The binder covers a mostly loop-built surface on the Obg domain of the GTPase Obg from Acinetobacter baumannii, where a leucine and a phenylalanine lie among glycines, threonines and charged side chains. Every structure and binding effect described here is computed rather than measured.

Target sequence: MRFVDEAVITVEAGDGGNGVASFRREKFVPFGGPDGGDGGRGGSIYIQADDDTSTLVDYRYTRKFRAERGKNGAGANCTGRGGEDVVLKVPVGTTIVDTDSGDIIGDLVEDGQRVMVASGGEGGLGNTHFKSSTNRAPRKCTTGTKGEFREIRLELKVL

The starting design, a 68-residue minibinder, meets this surface mainly through helices 1 and 3: QLSLQERLFLFFAAWHEAGGHKNARARRRMLRELRRFARRARRLKNPKERREVRELVAHMQRMVRAYQ

Co-folded model of the target and the binder:
Amino acid sequence: MRFVDEAVITVEAGDGGNGVASFRREKFVPFGGPDGGDGGRGGSIYIQADDDTSTLVDYRYTRKFRAERGKNGAGANCTGRGGEDVVLKVPVGTTIVDTDSGDIIGDLVEDGQRVMVASGGEGGLGNTHFKSSTNRAPRKCTTGTKGEFREIRLELKVL
Amino acid sequence: QLSLQERLFLFFAAWHEAGGHKNARARRRMLRELRRFARRARRLKNPKERREVRELVAHMQRMVRAYQ
């Protein structure tokens, strides 16, 4: 058998932020229109091949990676800020395997090649989408979706 | 009188409040309904409204698929 440099890590994409149900507050107006914004998208996790990376050894010591959640929506039609993505660098020649299914998620054969290994959650909806001036807008919103969670194995064959 | 966008929002929000996102059959049904809303949106004359409904449908579709 050839030497195999490998590591098992967990990757957790960020959750989407929640939408909000809110209403504008204006002097002498008892029922302002809806202004609740959407939640932001959660950050995703990518793995990228990098010529300047020669080993997976660091991944044996730091094994858990989490991307930032998206922020909740706010009043004044403010969409929540999206969560920051995470990019993990690996050597060219690294294969990425989902440990639960055994499926190959990616096979990174060129410098700069990138694959998403965990998708960020979608932002929830705020009531800003109900724009009627004649009907009272509902106090309704939706939650954001969960970010994807995976356990993956990184495999680099050294001949 | 509710616009197409307002009808879409109410429909989706009610479905979510009722826990439809937690049920696989309800998720599949919602995806079919979202396609119907997208088809109706193509017939809107106002290009801004048409774009906004299409974008909202796309966002909702991604949410429904993510609940799986």
């Amino acid at each position: 058998m050839r030497f195999v440099d490998e590591a098992v890590i967990t990757v957790e994409a960020g959750d989407g932020g929640n939408g909000v149900a809110s209403f504008r507050r204006e002097k002498f107006v008892p029922f302002g229109g809806p202004d609740g914004g959407d939640g932001g998208r959660g950050g995703s996790i990518y793995i990228q091949a990098d010529d300047d990376t020669s080993t997976l050894v660091d991944y044996r010591y730091t094994r858990k990676f989490r991307a930032e959640r998206g922020k909740n929506g706010a009043g004044a039609n403010c969409t929540g800020r999206g969560g920051e993505d995470v990019v993990l660098k690996v050597p060219v020649g690294t294969t990425i395997v989902d440990t639960d299914s055994g499926d190959i998620i990616g096979d990174l054969v060129e410098d700069g090649q990138r694959v998403m290994v965990a998708s960020g959650g979608e932002g929830g909806l705020g009531n800003t989408h109900f724009k009627s001036s004649t009907n009272r807008a509902p106090r309704k919103c939706t939650t954001g979706t969960k970010g994807e969670f995976r356990e993956i194995r990184l495999e680099l064959k050294v001949l | 009188q509710l616009s197409l966008q307002e009808r879409l929002f109410l429909f989706f929000a009610a479905w979510h409040e009722a826990g439809g996102h937690k049920n696989a059959r309800a998720r599949r049904r919602m995806l079919r309904e979202l396609r119907r809303f997208a088809r109706r949106a193509r017939r809107l004359k106002n290009p801004k409204e048409r774009r906004e409904v299409r974008e909202l449908v796309a966002h909702m579709q991604r949410m429904v698929r993510a609940y799986q």

Each step mutates the parent, the best design so far.

## Step 1: F9L and F12Y

What do F9L and F12Y do to helix 1? They are predicted to be strongly deleterious. Binder Phe9 lies against target Gly126, Asn127, His129, Phe130 and Lys140, while Phe12 covers Leu125 and Thr142. The variant cannot be placed reliably, perhaps because these rings fit closely.

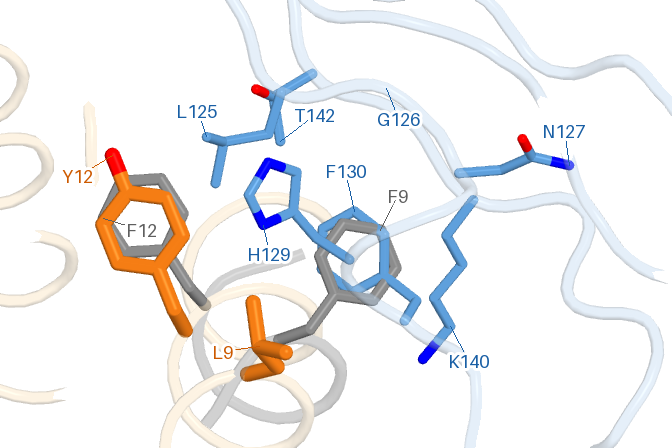
F9L and F12Y, old side chains gray and new orange, with target residues including Leu125 and Phe130 in blue. Here and below, any dashes link polar atoms that lie close in one sampled model; only those that persist from model to model count as bonds in the text.

## Step 2: A13P and R62A

How about A13P with R62A? A much weaker binder is expected, with no dependable model of the complex. Proline may distort helix 1 beside target Lys140, and alanine cannot keep binder Arg62's salt bridge to target Glu122.

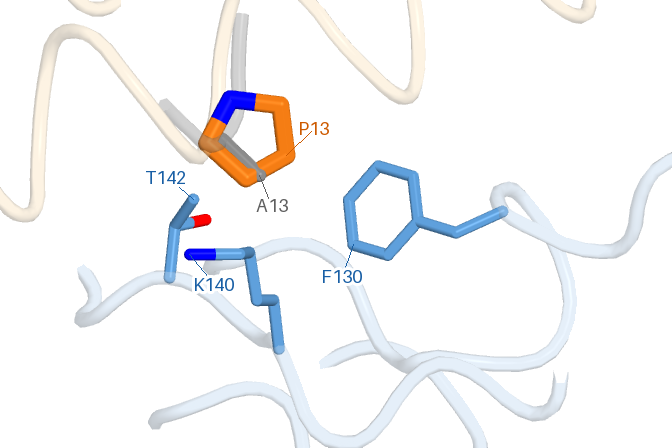
A13P beside target Phe130, Lys140 and Thr142.

## Step 3: Q5D and F9E

What if Q5D and F9E introduce two acids? The prediction is strongly deleterious, and the binder's placement is uncertain. Aspartate probably loses binder Gln5's hydrogen bond to the target's His129 backbone, while burying glutamate in place of a phenyl ring should be costly.

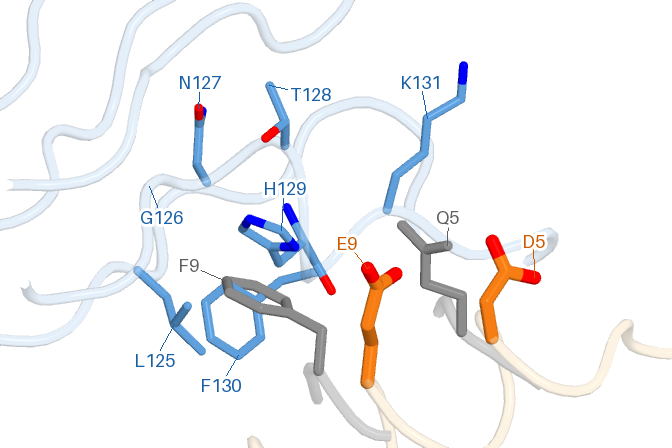
F9E and Q5D with target His129, Phe130 and Lys131.

## Step 4: A13V and M60K

Where do A13V and M60K lead? To an expected much weaker binder that finds no convincing position. Valine adds bulk beside target Lys140, and lysine would bring charge to where binder Met60 covers the target's nonpolar Leu125. Either could contribute.

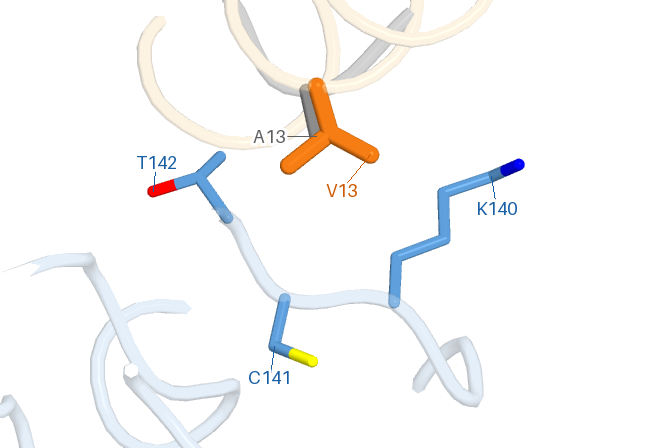
A13V, laid onto the parent's pose, near target Lys140, Cys141 and Thr142.

## Step 5: L10V and L56Q

What follows when L10V and L56Q replace two leucines? The pair is predicted to be strongly deleterious. Binder Val10 keeps target Phe130 but loses Pro138, and binder Gln56 leaves Leu125 and only grazes His129. Binder Met63 also loses Leu125, and Gln5 its hydrogen bond, suggesting a wider loosening.

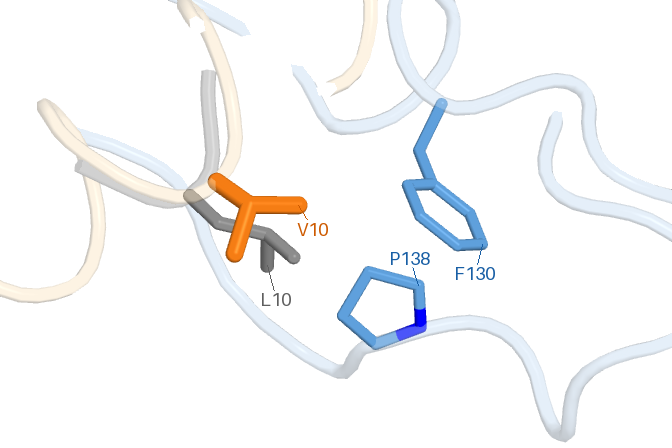
L10V with target Phe130 and Pro138.

## Step 6: Q5T and M63R

How do Q5T and M63R fare? Predicted binding is far weaker, and no reliable complex emerges. Threonine may be too short to reach the target's His129 backbone, and arginine may suit Leu125 less well than binder Met63 does.

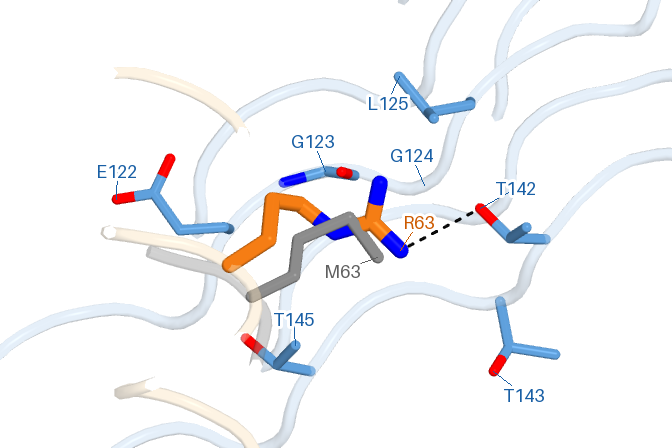
M63R among target Glu122, Leu125 and Thr145.

## Step 7: A13V and L56F

What about larger nonpolar groups, through A13V and L56F? This variant is expected to be a weaker binder. Both positions keep their target partners, but binder Phe9 loses Lys140 and binder His59 loses Leu125. The added bulk may displace neighbours.

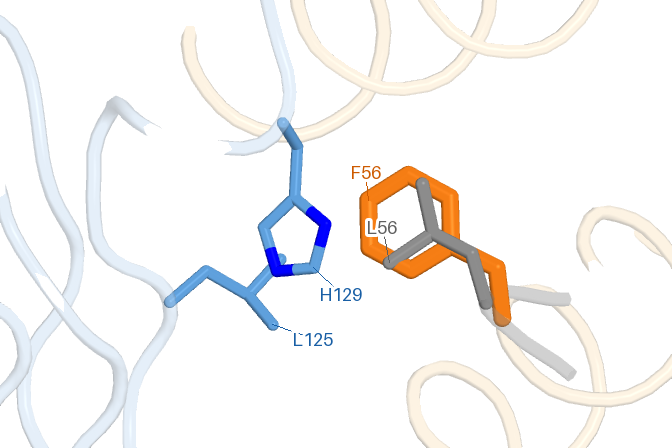
L56F against target Leu125 and His129.

## Step 8: Q1E and E6M

Which way do Q1E and E6M move the design? They are predicted to be deleterious. Binder position 1 stays peripheral. Met6 rests against target Phe130, Lys131 and Ser132 but lacks Glu6's hydrogen bonds to the target backbone, a plausible cause.

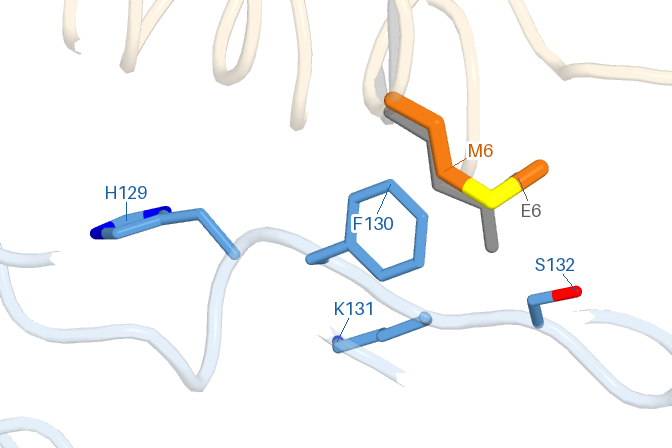
E6M beside target Phe130, Lys131 and Ser132.

## Step 9: E6D and H59K

What comes of E6D with H59K? The pair is predicted to be beneficial, and this design becomes the parent. Binder Asp6 keeps the backbone hydrogen bonds and adds one to the side chain of target Ser132. Binder Lys59 retains histidine's contacts with target Gly123 and Leu125 and gains a salt bridge to target Asp38. Either mutation, or both, could explain the gain.

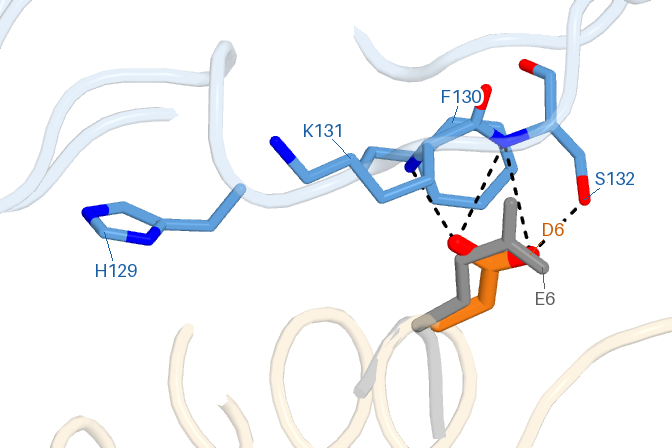
E6D with target Phe130, Lys131 and Ser132.

## Step 10: L2N and L10E

What happens when L2N and L10E make two leucines polar? The effect is predicted to be neutral, and the parent stays. Binder Asn2 leaves target Phe130, while Glu10 only brushes it and loses Pro138. These leucine contacts therefore seem dispensable.

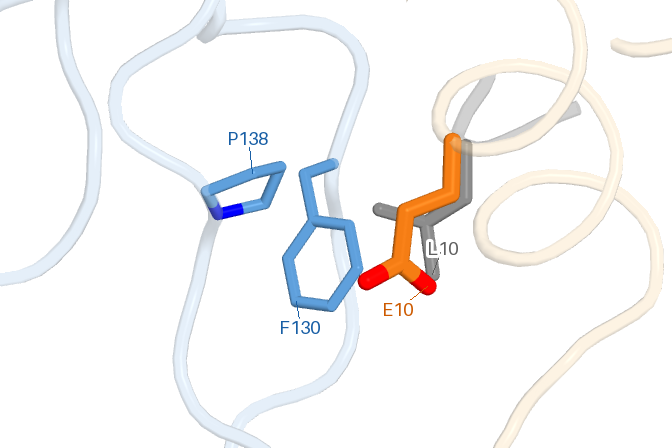
L10E near target Phe130 and Pro138.

## Step 11: A13G and K59R

And A13G with K59R? A much weaker binder is expected. Binder Gly13 hardly reaches target Lys140, and Arg59 keeps the salt bridge but loses Leu125. Binder Leu2 and Gln5 lose contacts too, possibly because glycine loosens helix 1.

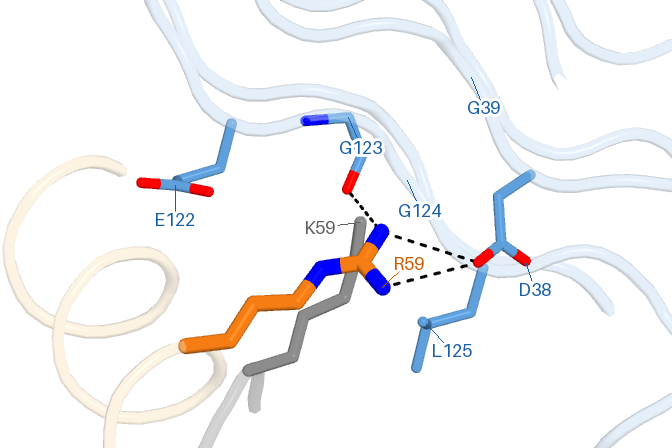
K59R among target Asp38, Gly123 and Leu125.

## Step 12: A13W and A66S

What do A13W and A66S bring? They are predicted to be deleterious, although binder Trp13 gains a hydrogen bond to the target's Cys141 backbone and Ser66 gains one to Thr145. Binder His16 loses contacts with target Thr143, so the large indole may disturb its surroundings.

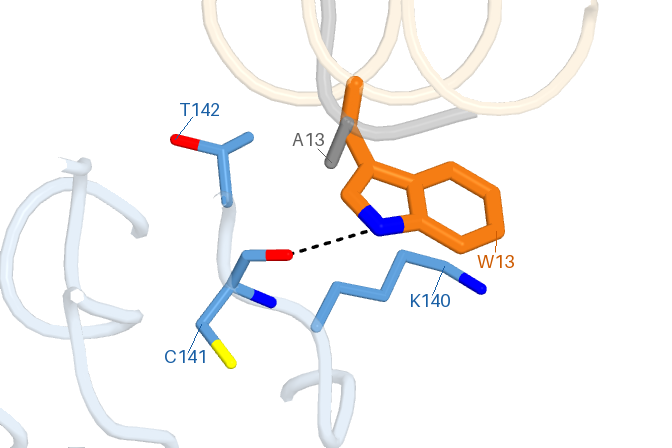
A13W beside target Lys140, Cys141 and Thr142.

## Step 13: F9V and M63R

How does the design respond to F9V with M63R? The combination is predicted to be strongly deleterious, leaving no trustworthy bound structure. Valine probably cannot span the phenyl ring's site, and arginine again brings charge toward target Leu125.

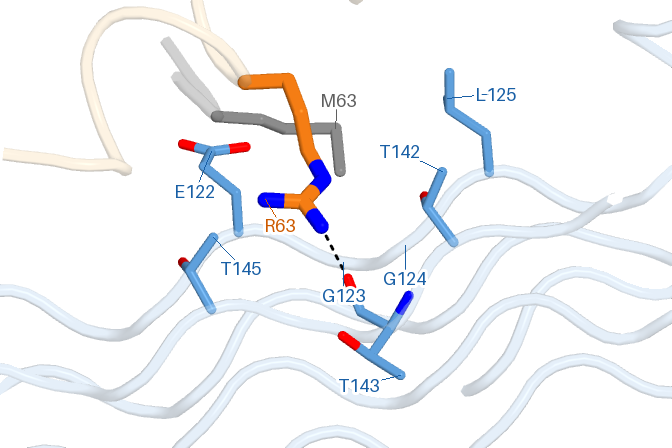
M63R with target Glu122, Gly124, Leu125 and Thr145.

## Step 14: A14N and E55A

What should we expect from A14N and E55A? A stronger binder is predicted, and both mutations are carried forward. Neither original residue touches the target steadily. Binder Asn14 now hydrogen-bonds to target Lys140, whose amine suits an amide oxygen. Ala55 stays out of contact, so the interface cannot explain any share it has.

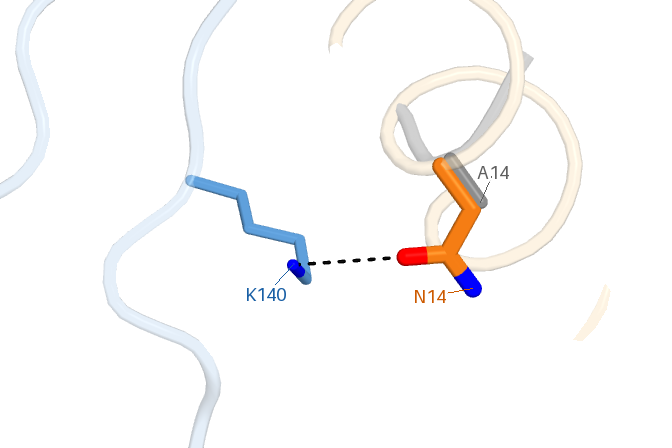
A14N with target Lys140.

## Step 15: F9V and R62K

What if F9V accompanies R62K? Again the prediction is strongly deleterious, with no settled placement. Lysine preserves the charge facing target Glu122, so the missing ring seems the likelier cause, though it is not isolated.

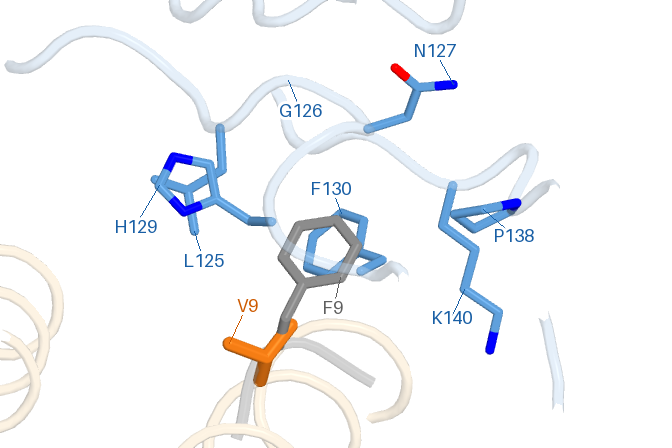
F9V amid target Gly126, His129, Phe130 and Pro138.

## Step 16: Y67S and Q68E

How do Y67S and Q68E at the binder's tail compare? They are predicted to be neutral and are not kept. Ser67 loses a hydrogen bond to the target's Thr143 backbone and only skims Thr145, while Glu68 releases target Lys146. The tail apparently contributes little.

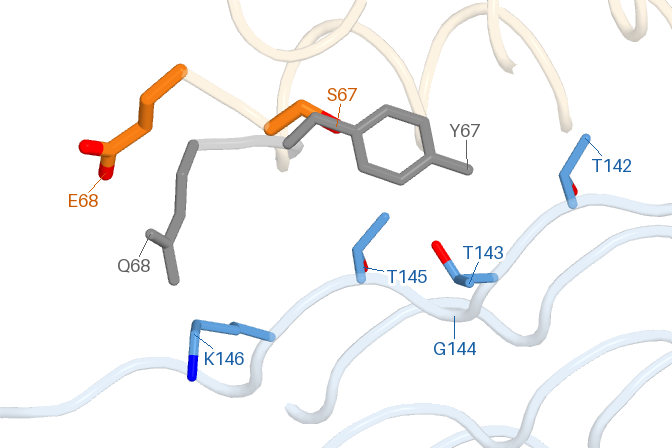
Y67S and Q68E near target Thr143, Thr145 and Lys146.

## Step 17: L2V and D6M

What results from L2V and D6M? The variant is expected to be a weaker binder. Binder Val2 loses target Phe130, and Met6 gives up hydrogen bonds to target Lys131 and Ser132. Since position 2 tolerates change in step 10, the lost bonds probably matter more.

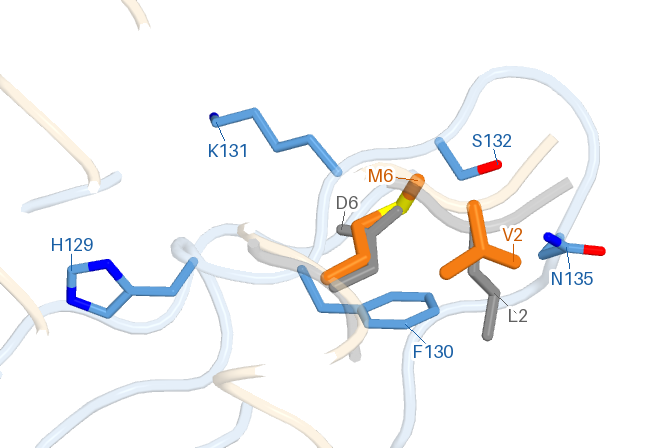
D6M and L2V with target Phe130, Lys131, Ser132 and Asn135.

## What the target wants

The best design comes from step 14 and carries E6D, A14N, E55A and H59K. It is expected to be a much stronger binder than the start: QLSLQDRLFLFFANWHEAGGHKNARARRRMLRELRRFARRARRLKNPKERREVRALVAKMQRMVRAYQ

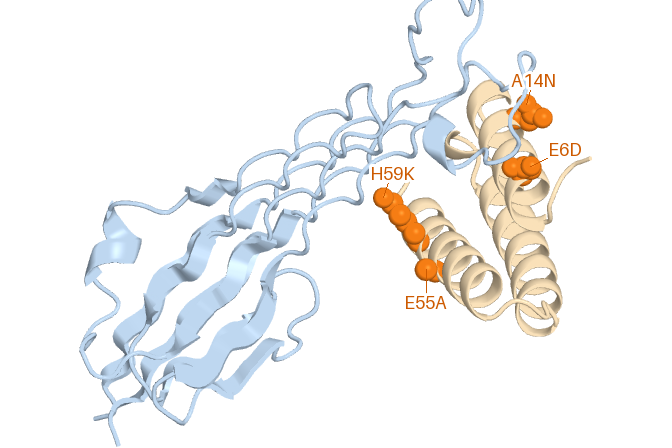
The final complex, target pale blue and binder pale orange, with side chains that differ from the start as orange spheres.

Because mutations come in pairs, preferences at single positions are inferences. The predictions favor a nonpolar centre on the binder: Phe9 against target His129 and Phe130, and Phe12, Leu56, Met60 and Met63 around target Leu125. Binder position 13 appears to need alanine, which is both small and helix-friendly.

Around that centre, they favor matched polar groups: binder Asp6 for target Lys131 and Ser132, Asn14 and Glu17 for target Lys140, His16 for target Thr143, Lys59 for target Asp38, and Arg62 for target Glu122. Binder positions 2, 10, 67 and 68 look more forgiving.

The predictions argue against removing the ring at binder position 9, putting methionine at 6, replacing Ala13, or making the nonpolar side chains around target Leu125 polar or bulkier.